# Designing a minibinder against a bacterial S9 peptidase domain

Our target was a bacterial protein containing a peptidase S9 prolyl oligopeptidase catalytic domain. The site was a patch of loops and helices mixing charged and hydrophobic side chains.

Here is the target: MTVETSNRVQVAAHHWRARFVANGIDVNDFDRTVQKTTEWKDWGPNWQAVGEVHEALGREAEQHGRTVSAIAGYQQAAWCYRLGKFLWFDDLRQHSDLRDRSVAVYRKTLPHLDPPAERLEIPFEDHVIPGHLRRPRDAGRPALVIVVPGLDSSKEELFAIEGEFLRRGLATLTIDGPGQSENSVHFPIRVNWESVITPLIDDLERRGLDLDLGKIALMGISMGAIYGPRAAAFEKRLRAVVGLSGPYNLGECWDAINPLTKGGYIFYTKSADEAEAKRKAYTLNLEGVLDKVNQPLLVIHGARDGLFPPAQAERVAREAPNATLVMYPDGNHVCNNIAYKYRPLMADWLKERLG

And here is the starting binder, 86 residues long: SEEFKGLTKEEQKILLKWLLNGIEMDKEVIEYLKRKLAKLLEEGSDSEENKKKIEKTKEDLAEAKNDYAKDIEALIEFIEAVKESQ

Every structure here was modelled, and every verdict on binding is a prediction drawn from those models, with nothing measured.

At the start, the binder's second helix ran from the target's Asp126, past Val185 to Pro188, and on to Arg279 through Thr283. Its third helix faced the target's Glu276 and Arg279. Mutations always refer to the binder, and each mutant was made from the best design so far and compared with it.

## 1. Asp26Arg

We begin with Asp26Arg, which was predicted to bind far worse. Asp26, on the second helix, sat near the target's like-charged Glu276, so reversing its charge might look attractive. Yet the mutant could not be placed reliably on the target, leaving no contacts to explain why. The aspartate stayed.

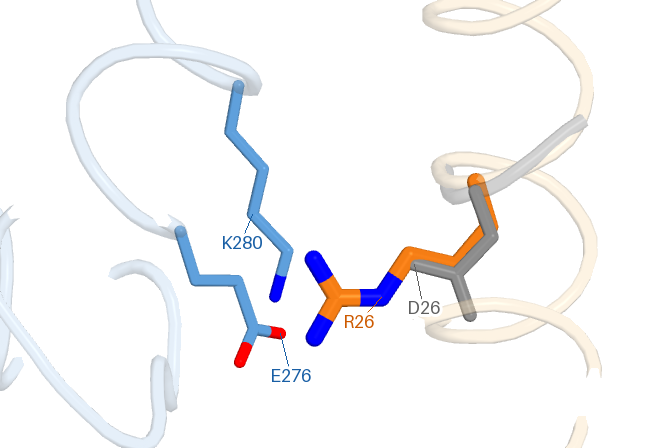
Asp26Arg is laid onto the earlier design's pose near Glu276 and Lys280, with the old side chain gray, the new one orange and target residues blue. Dashes in these pictures mark polar contacts in a single prediction; the text follows the consensus of the predictions, so the two can differ.

## 2. Asn21Tyr

Asn21Tyr, on the same helix, was predicted to bind better. The asparagine had rested against the target's Pro188. Tyrosine kept that contact, reached Ile189 and hydrogen-bonded to its backbone, although the binder's Lys17 slipped off Phe187. A ring tipped with a hydroxyl plausibly suited a loop offering both hydrophobic surface and exposed backbone. This became the best design so far.

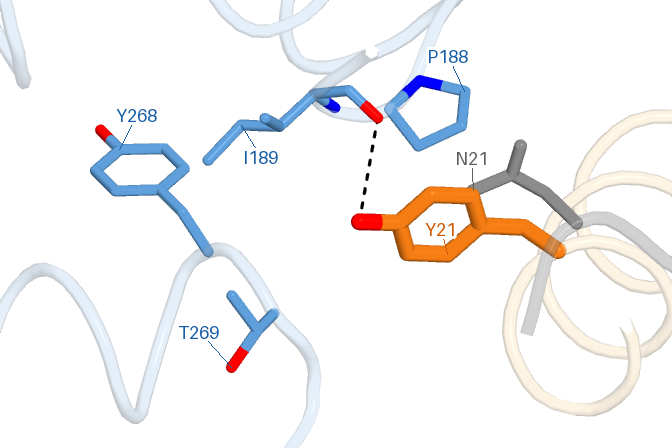
Asn21Tyr is shown with the target's Pro188, Ile189, Tyr268 and Thr269.

## 3. Trp18Asp

With Trp18Asp, predicted affinity was about the same. The tryptophan, on the second helix, had leaned on the target's Val185 and Lys270. Aspartate gave up Val185 but formed a salt bridge with Lys270. The binder's Lys13 also paired with Asp126, and Tyr21 reached Lys270, so new contacts may have offset the missing ring. Trp18 was retained.

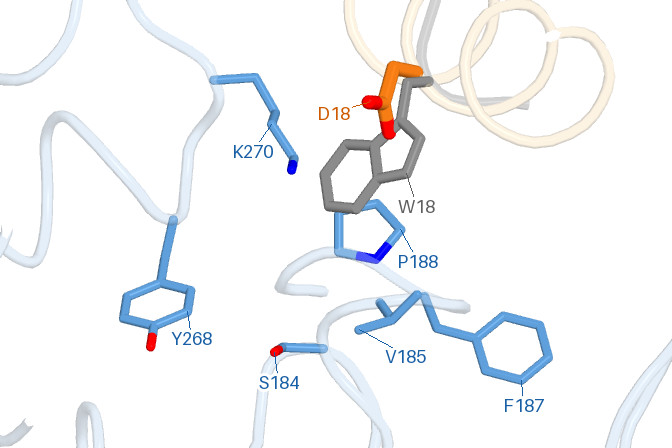
Trp18Asp is shown among target residues including Val185, Pro188 and Lys270.

## 4. Tyr32Ser and Ala64Glu

Together, Tyr32Ser and Ala64Glu were expected to hurt badly. Tyr32, on the second helix, had lain against the target's Tyr282, while Ala64, on the third, only grazed Arg279. The mutant had no trustworthy bound arrangement. Lost packing or an ill-fitting glutamate could have been responsible, and neither mutation was kept.

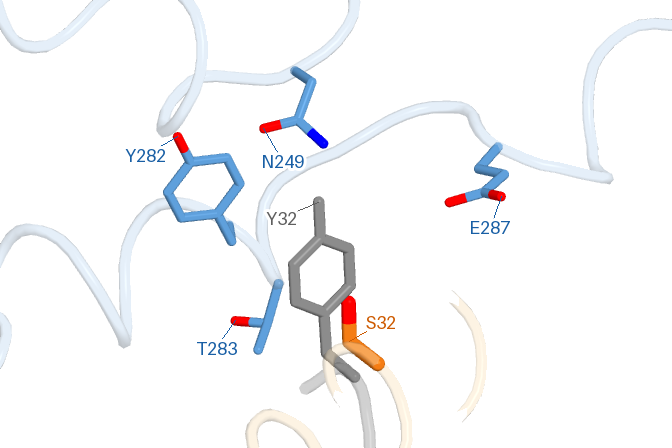
Tyr32Ser is shown with the target's Asn249, Tyr282, Thr283 and Glu287.

## 5. Tyr21Phe and Asp67Glu

Predicted affinity was lower for Tyr21Phe with Asp67Glu. Phenylalanine, lacking the hydroxyl, still touched the target's Pro188 but lost both the packing and the hydrogen bond at Ile189. On the third helix, Glu67 behaved like the aspartate, bridging to Arg279 while pressed against Glu276. The contacts pointed toward position 21, though the pair could not settle that. Both were dropped.

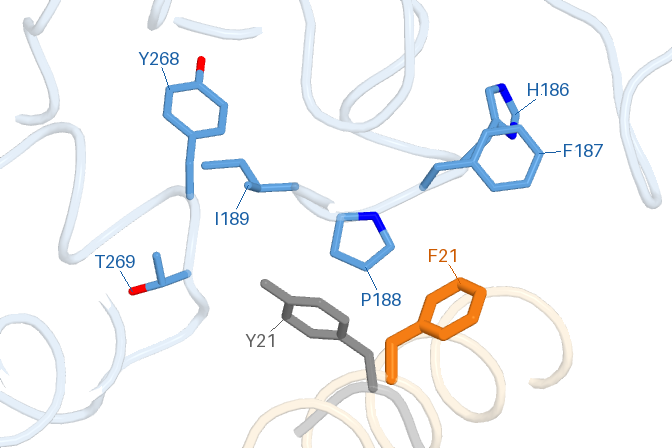
Tyr21Phe is shown beside target residues including Phe187, Pro188 and Ile189.

## 6. Tyr21Ala

What about Tyr21Ala alone? It was predicted to bind worse. Alanine kept contact with the target's Pro188 but could not reach Ile189. Asparagine, phenylalanine and alanine had all touched the proline, so tyrosine's advantage probably lay in its further reach and hydrogen bonding. Tyr21 stayed.

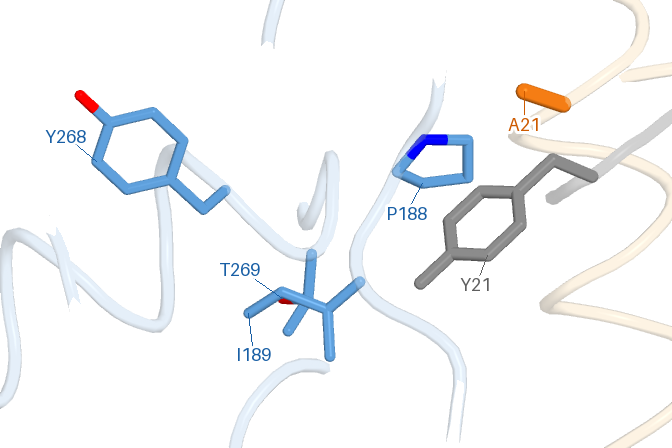
Tyr21Ala is shown with the target's Pro188, Ile189, Tyr268 and Thr269.

## 7. Lys70Arg

Lys70Arg, on the third helix, was expected to help. Lysine had made no lasting target contact, whereas arginine formed a salt bridge with Glu276. That glutamate faced the binder's acidic Asp26, Asp67 and Asp71, so a positive partner was likely welcome, and arginine's broad guanidinium group pairs well with carboxylates. The mutation joined Tyr21 in the best design so far.

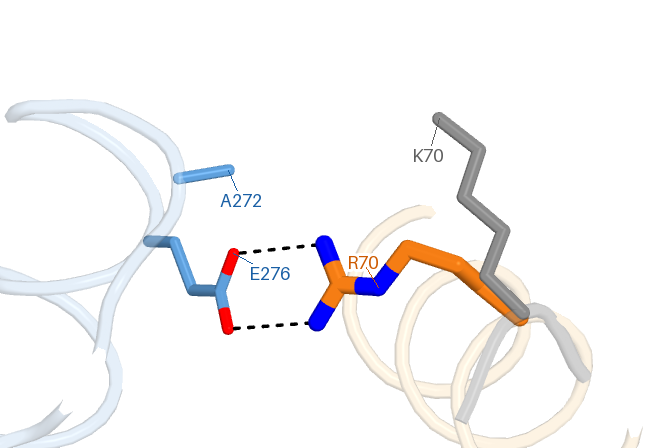
Lys70Arg is shown with the target's Ala272 and Glu276.

## 8. Tyr32Trp

For Tyr32Trp, predicted affinity was lower. Tryptophan kept the packing against the target's Tyr282 and added Thr283, while the binder's Trp18 picked up Ser184. So the contacts did not explain the result, although the larger ring may have fitted awkwardly. The tyrosine remained.

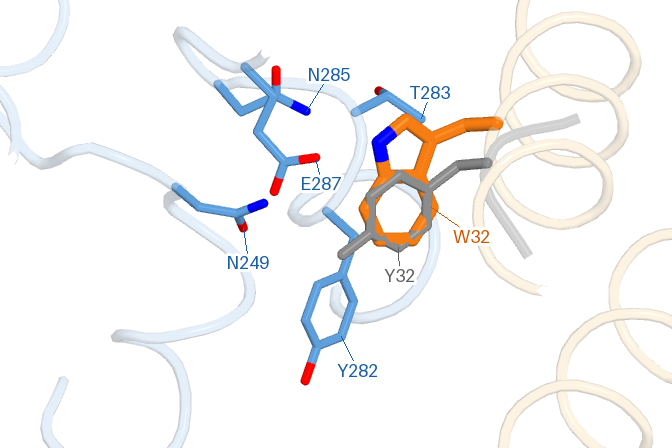
Tyr32Trp is shown among target residues including Asn249, Tyr282 and Thr283.

## 9. Glu42Ala

Glu42Ala was expected to make little difference. Neither side chain at this second-helix position held a steady contact with the target, which fitted that outcome. Farther away, the binder's Trp18 gained contact with Ser184. The mutation was not kept.

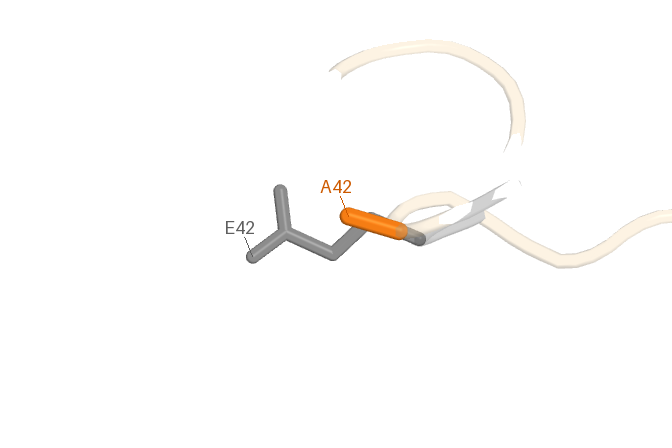
Glu42Ala is shown with no target residue close enough to draw.

## 10. Lys17Arg and Leu33Phe

Lys17Arg and Leu33Phe, both on the second helix, were together predicted to bind better. Arginine preserved lysine's salt bridge to the target's Asp126 and hydrogen bond to the His186 backbone, and added packing against His186 and Phe187. Where leucine had made no stable contact, phenylalanine met Arg279 and Tyr282.

Elsewhere, the binder's Trp18 gained hydrogen bonds to the Val185 and His186 backbone, and Tyr21 touched Arg190. Flat side chains often settle well against rings and arginines, so either mutation could have contributed. Both entered the best design so far.

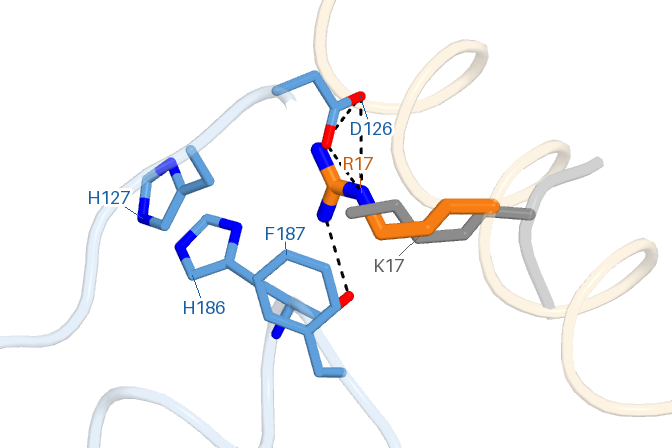
Lys17Arg is shown with the target's Asp126, His127, His186 and Phe187.

## 11. Glu28Gln

Predicted affinity hardly moved with Glu28Gln. This second-helix glutamate only brushed the target's Val191 and Thr283, and glutamine did likewise, also skimming Asn192. Charge seemed to matter little at this fringe, and Glu28 stayed.

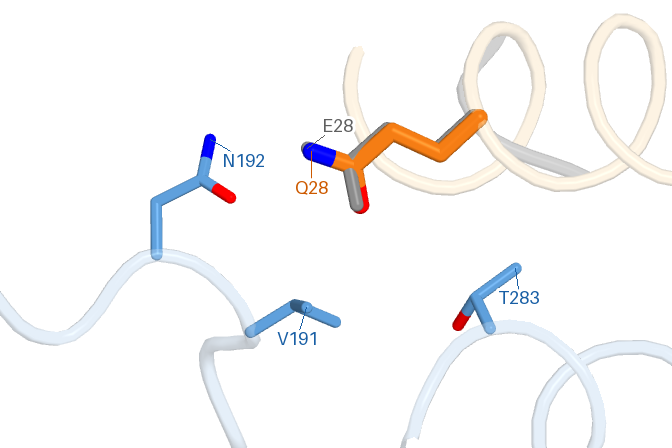
Glu28Gln is shown with the target's Val191, Asn192 and Thr283.

## 12. Glu63Asp

Glu63Asp was predicted to bind about as well as before. On the third helix, the shorter acid kept glutamate's packing against the target's Arg279 and added a salt bridge, while the binder's Trp18 lost its hydrogen bond to His186. Since Asp67 already paired with Arg279, another partner may have added little. The mutation was set aside.

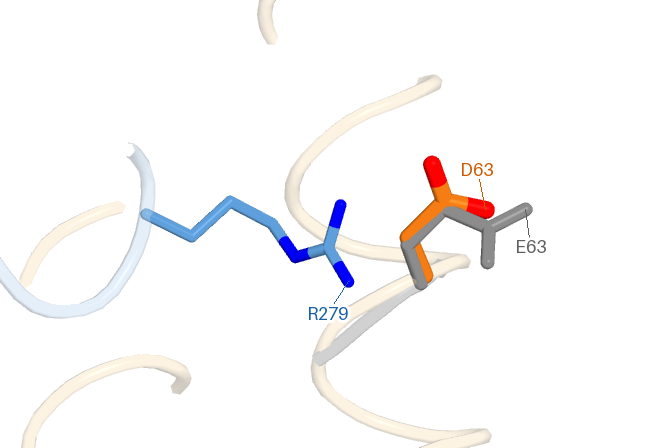
Glu63Asp is shown with the target's Arg279.

## 13. Met25Thr

Met25Thr was expected neither to help nor to hurt. Both side chains, midway along the second helix, rested against the target's Lys280, suggesting that methionine's length was unnecessary there. The binder's Trp18 again lost its hydrogen bond to His186. Met25 was retained.

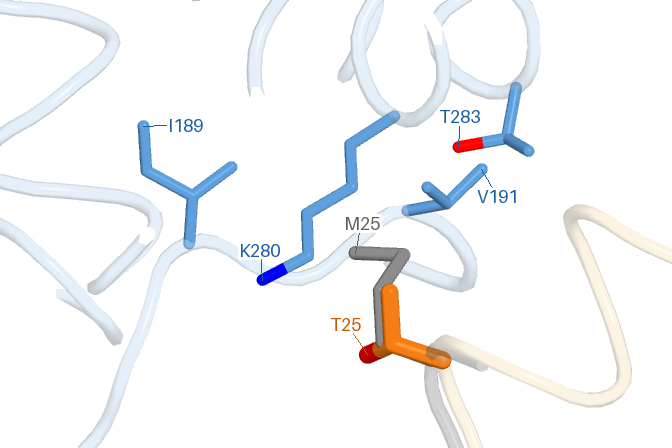
Met25Thr is shown with the target's Ile189, Val191, Lys280 and Thr283.

## 14. Tyr32Val

Tyr32Val left predicted affinity roughly unchanged. By now, tyrosine was hydrogen-bonding to the target's Asn249 as well as touching Tyr282. Valine lost that bond but packed against Tyr282 and Thr283. The binder's Met25 also reached Thr283, while Trp18 lost its bond to His186. A compact hydrophobic group apparently sufficed here, but Tyr32 stayed.

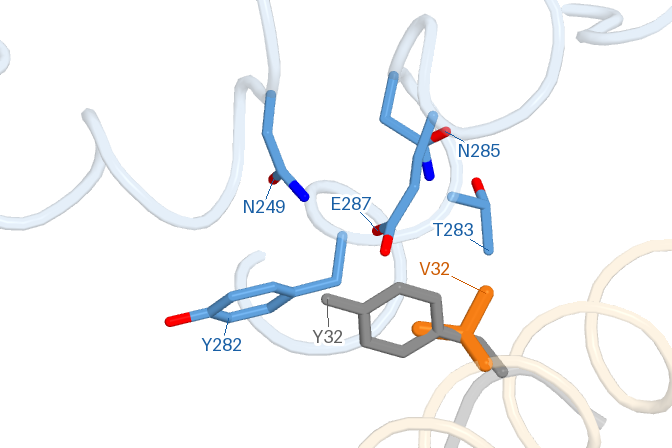
Tyr32Val is shown among target residues including Asn249, Tyr282 and Thr283.

## 15. Gly22Phe and Tyr32Val

Gly22Phe combined with Tyr32Val was expected to hurt. Valine made the same contacts as it had alone, when it was neutral, so suspicion fell on position 22 of the second helix. Glycine had made no steady contact, whereas phenylalanine pressed against the target's Lys270. The binder's Trp18 lost its hydrogen bond to Val185, and Asp71 was no longer close to Glu276, so the added bulk may have shifted the fit. Neither mutation was carried forward.

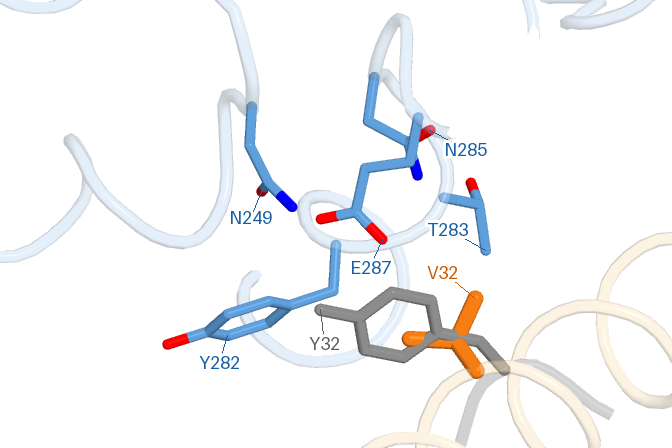
Tyr32Val, from the double mutant, is shown among target residues including Asn249, Tyr282 and Thr283.

## 16. Asp67Tyr

With Asp67Tyr, predicted affinity was much the same. Tyrosine packed against the target's Glu276 and Arg279, replacing the salt bridge to Arg279 with a hydrogen bond. Neither position 67 nor the binder's Asp71 now set a negative charge near Glu276. The binder's Asp60 paired with Arg279, but its Lys56 came near that same positive charge. Gains and losses probably cancelled, and Asp67 remained.

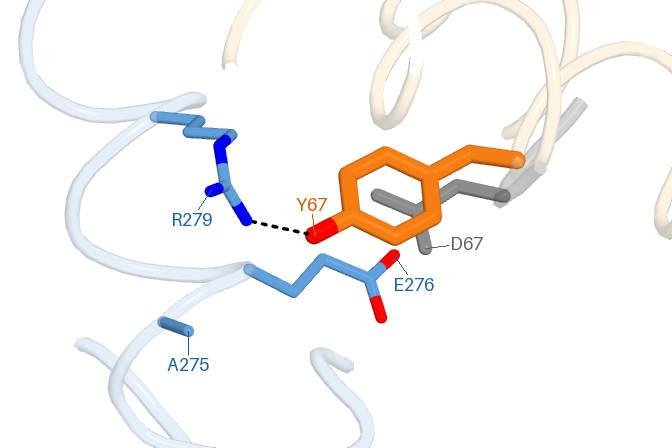
Asp67Tyr is shown with the target's Ala275, Glu276 and Arg279.

## What this target wants

The best design overall was mutant 10, carrying Lys17Arg, Asn21Tyr, Leu33Phe and Lys70Arg. It was predicted to bind far better than the start, with a confidently modelled interface.

Here is its sequence: SEEFKGLTKEEQKILLRWLLYGIEMDKEVIEYFKRKLAKLLEEGSDSEENKKKIEKTKEDLAEAKNDYARDIEALIEFIEAVKESQ

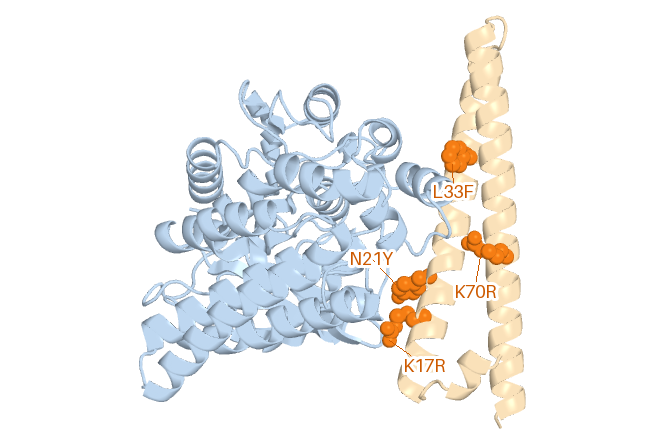
The final complex is shown with the target pale blue, the binder pale orange and side chains that differ from the start as orange spheres.

So what did the predictions favor? Along the target's loops, they favored tyrosine at binder position 21, offering both a ring and a hydroxyl. In the final model it lay against Phe187 and Pro188, and its hydrogen bonds went to Glu125 and Arg190 instead of Ile189. They also favored arginine at 70, paired with the target's Glu276. Arginine at 17, by Asp126, and phenylalanine at 33, by Arg279 and Tyr282, were supported only as a pair.

The binder's Trp18, Met25, Val29, Tyr32 and Asp67 filled out the interface, with some latitude in the predictions: aspartate served at 18, threonine at 25, valine at 32 and tyrosine at 67. Val29 was never varied.

The predictions argued against arginine at 26, alanine at 21, tryptophan at 32 and probably a bulky ring at 22. They also disfavored Tyr32Ser with Ala64Glu, and Tyr21Phe with Asp67Glu. Above all, they favored side chains that reached a chemically matched partner, while added bulk or an extra salt bridge was no guarantee of higher predicted affinity.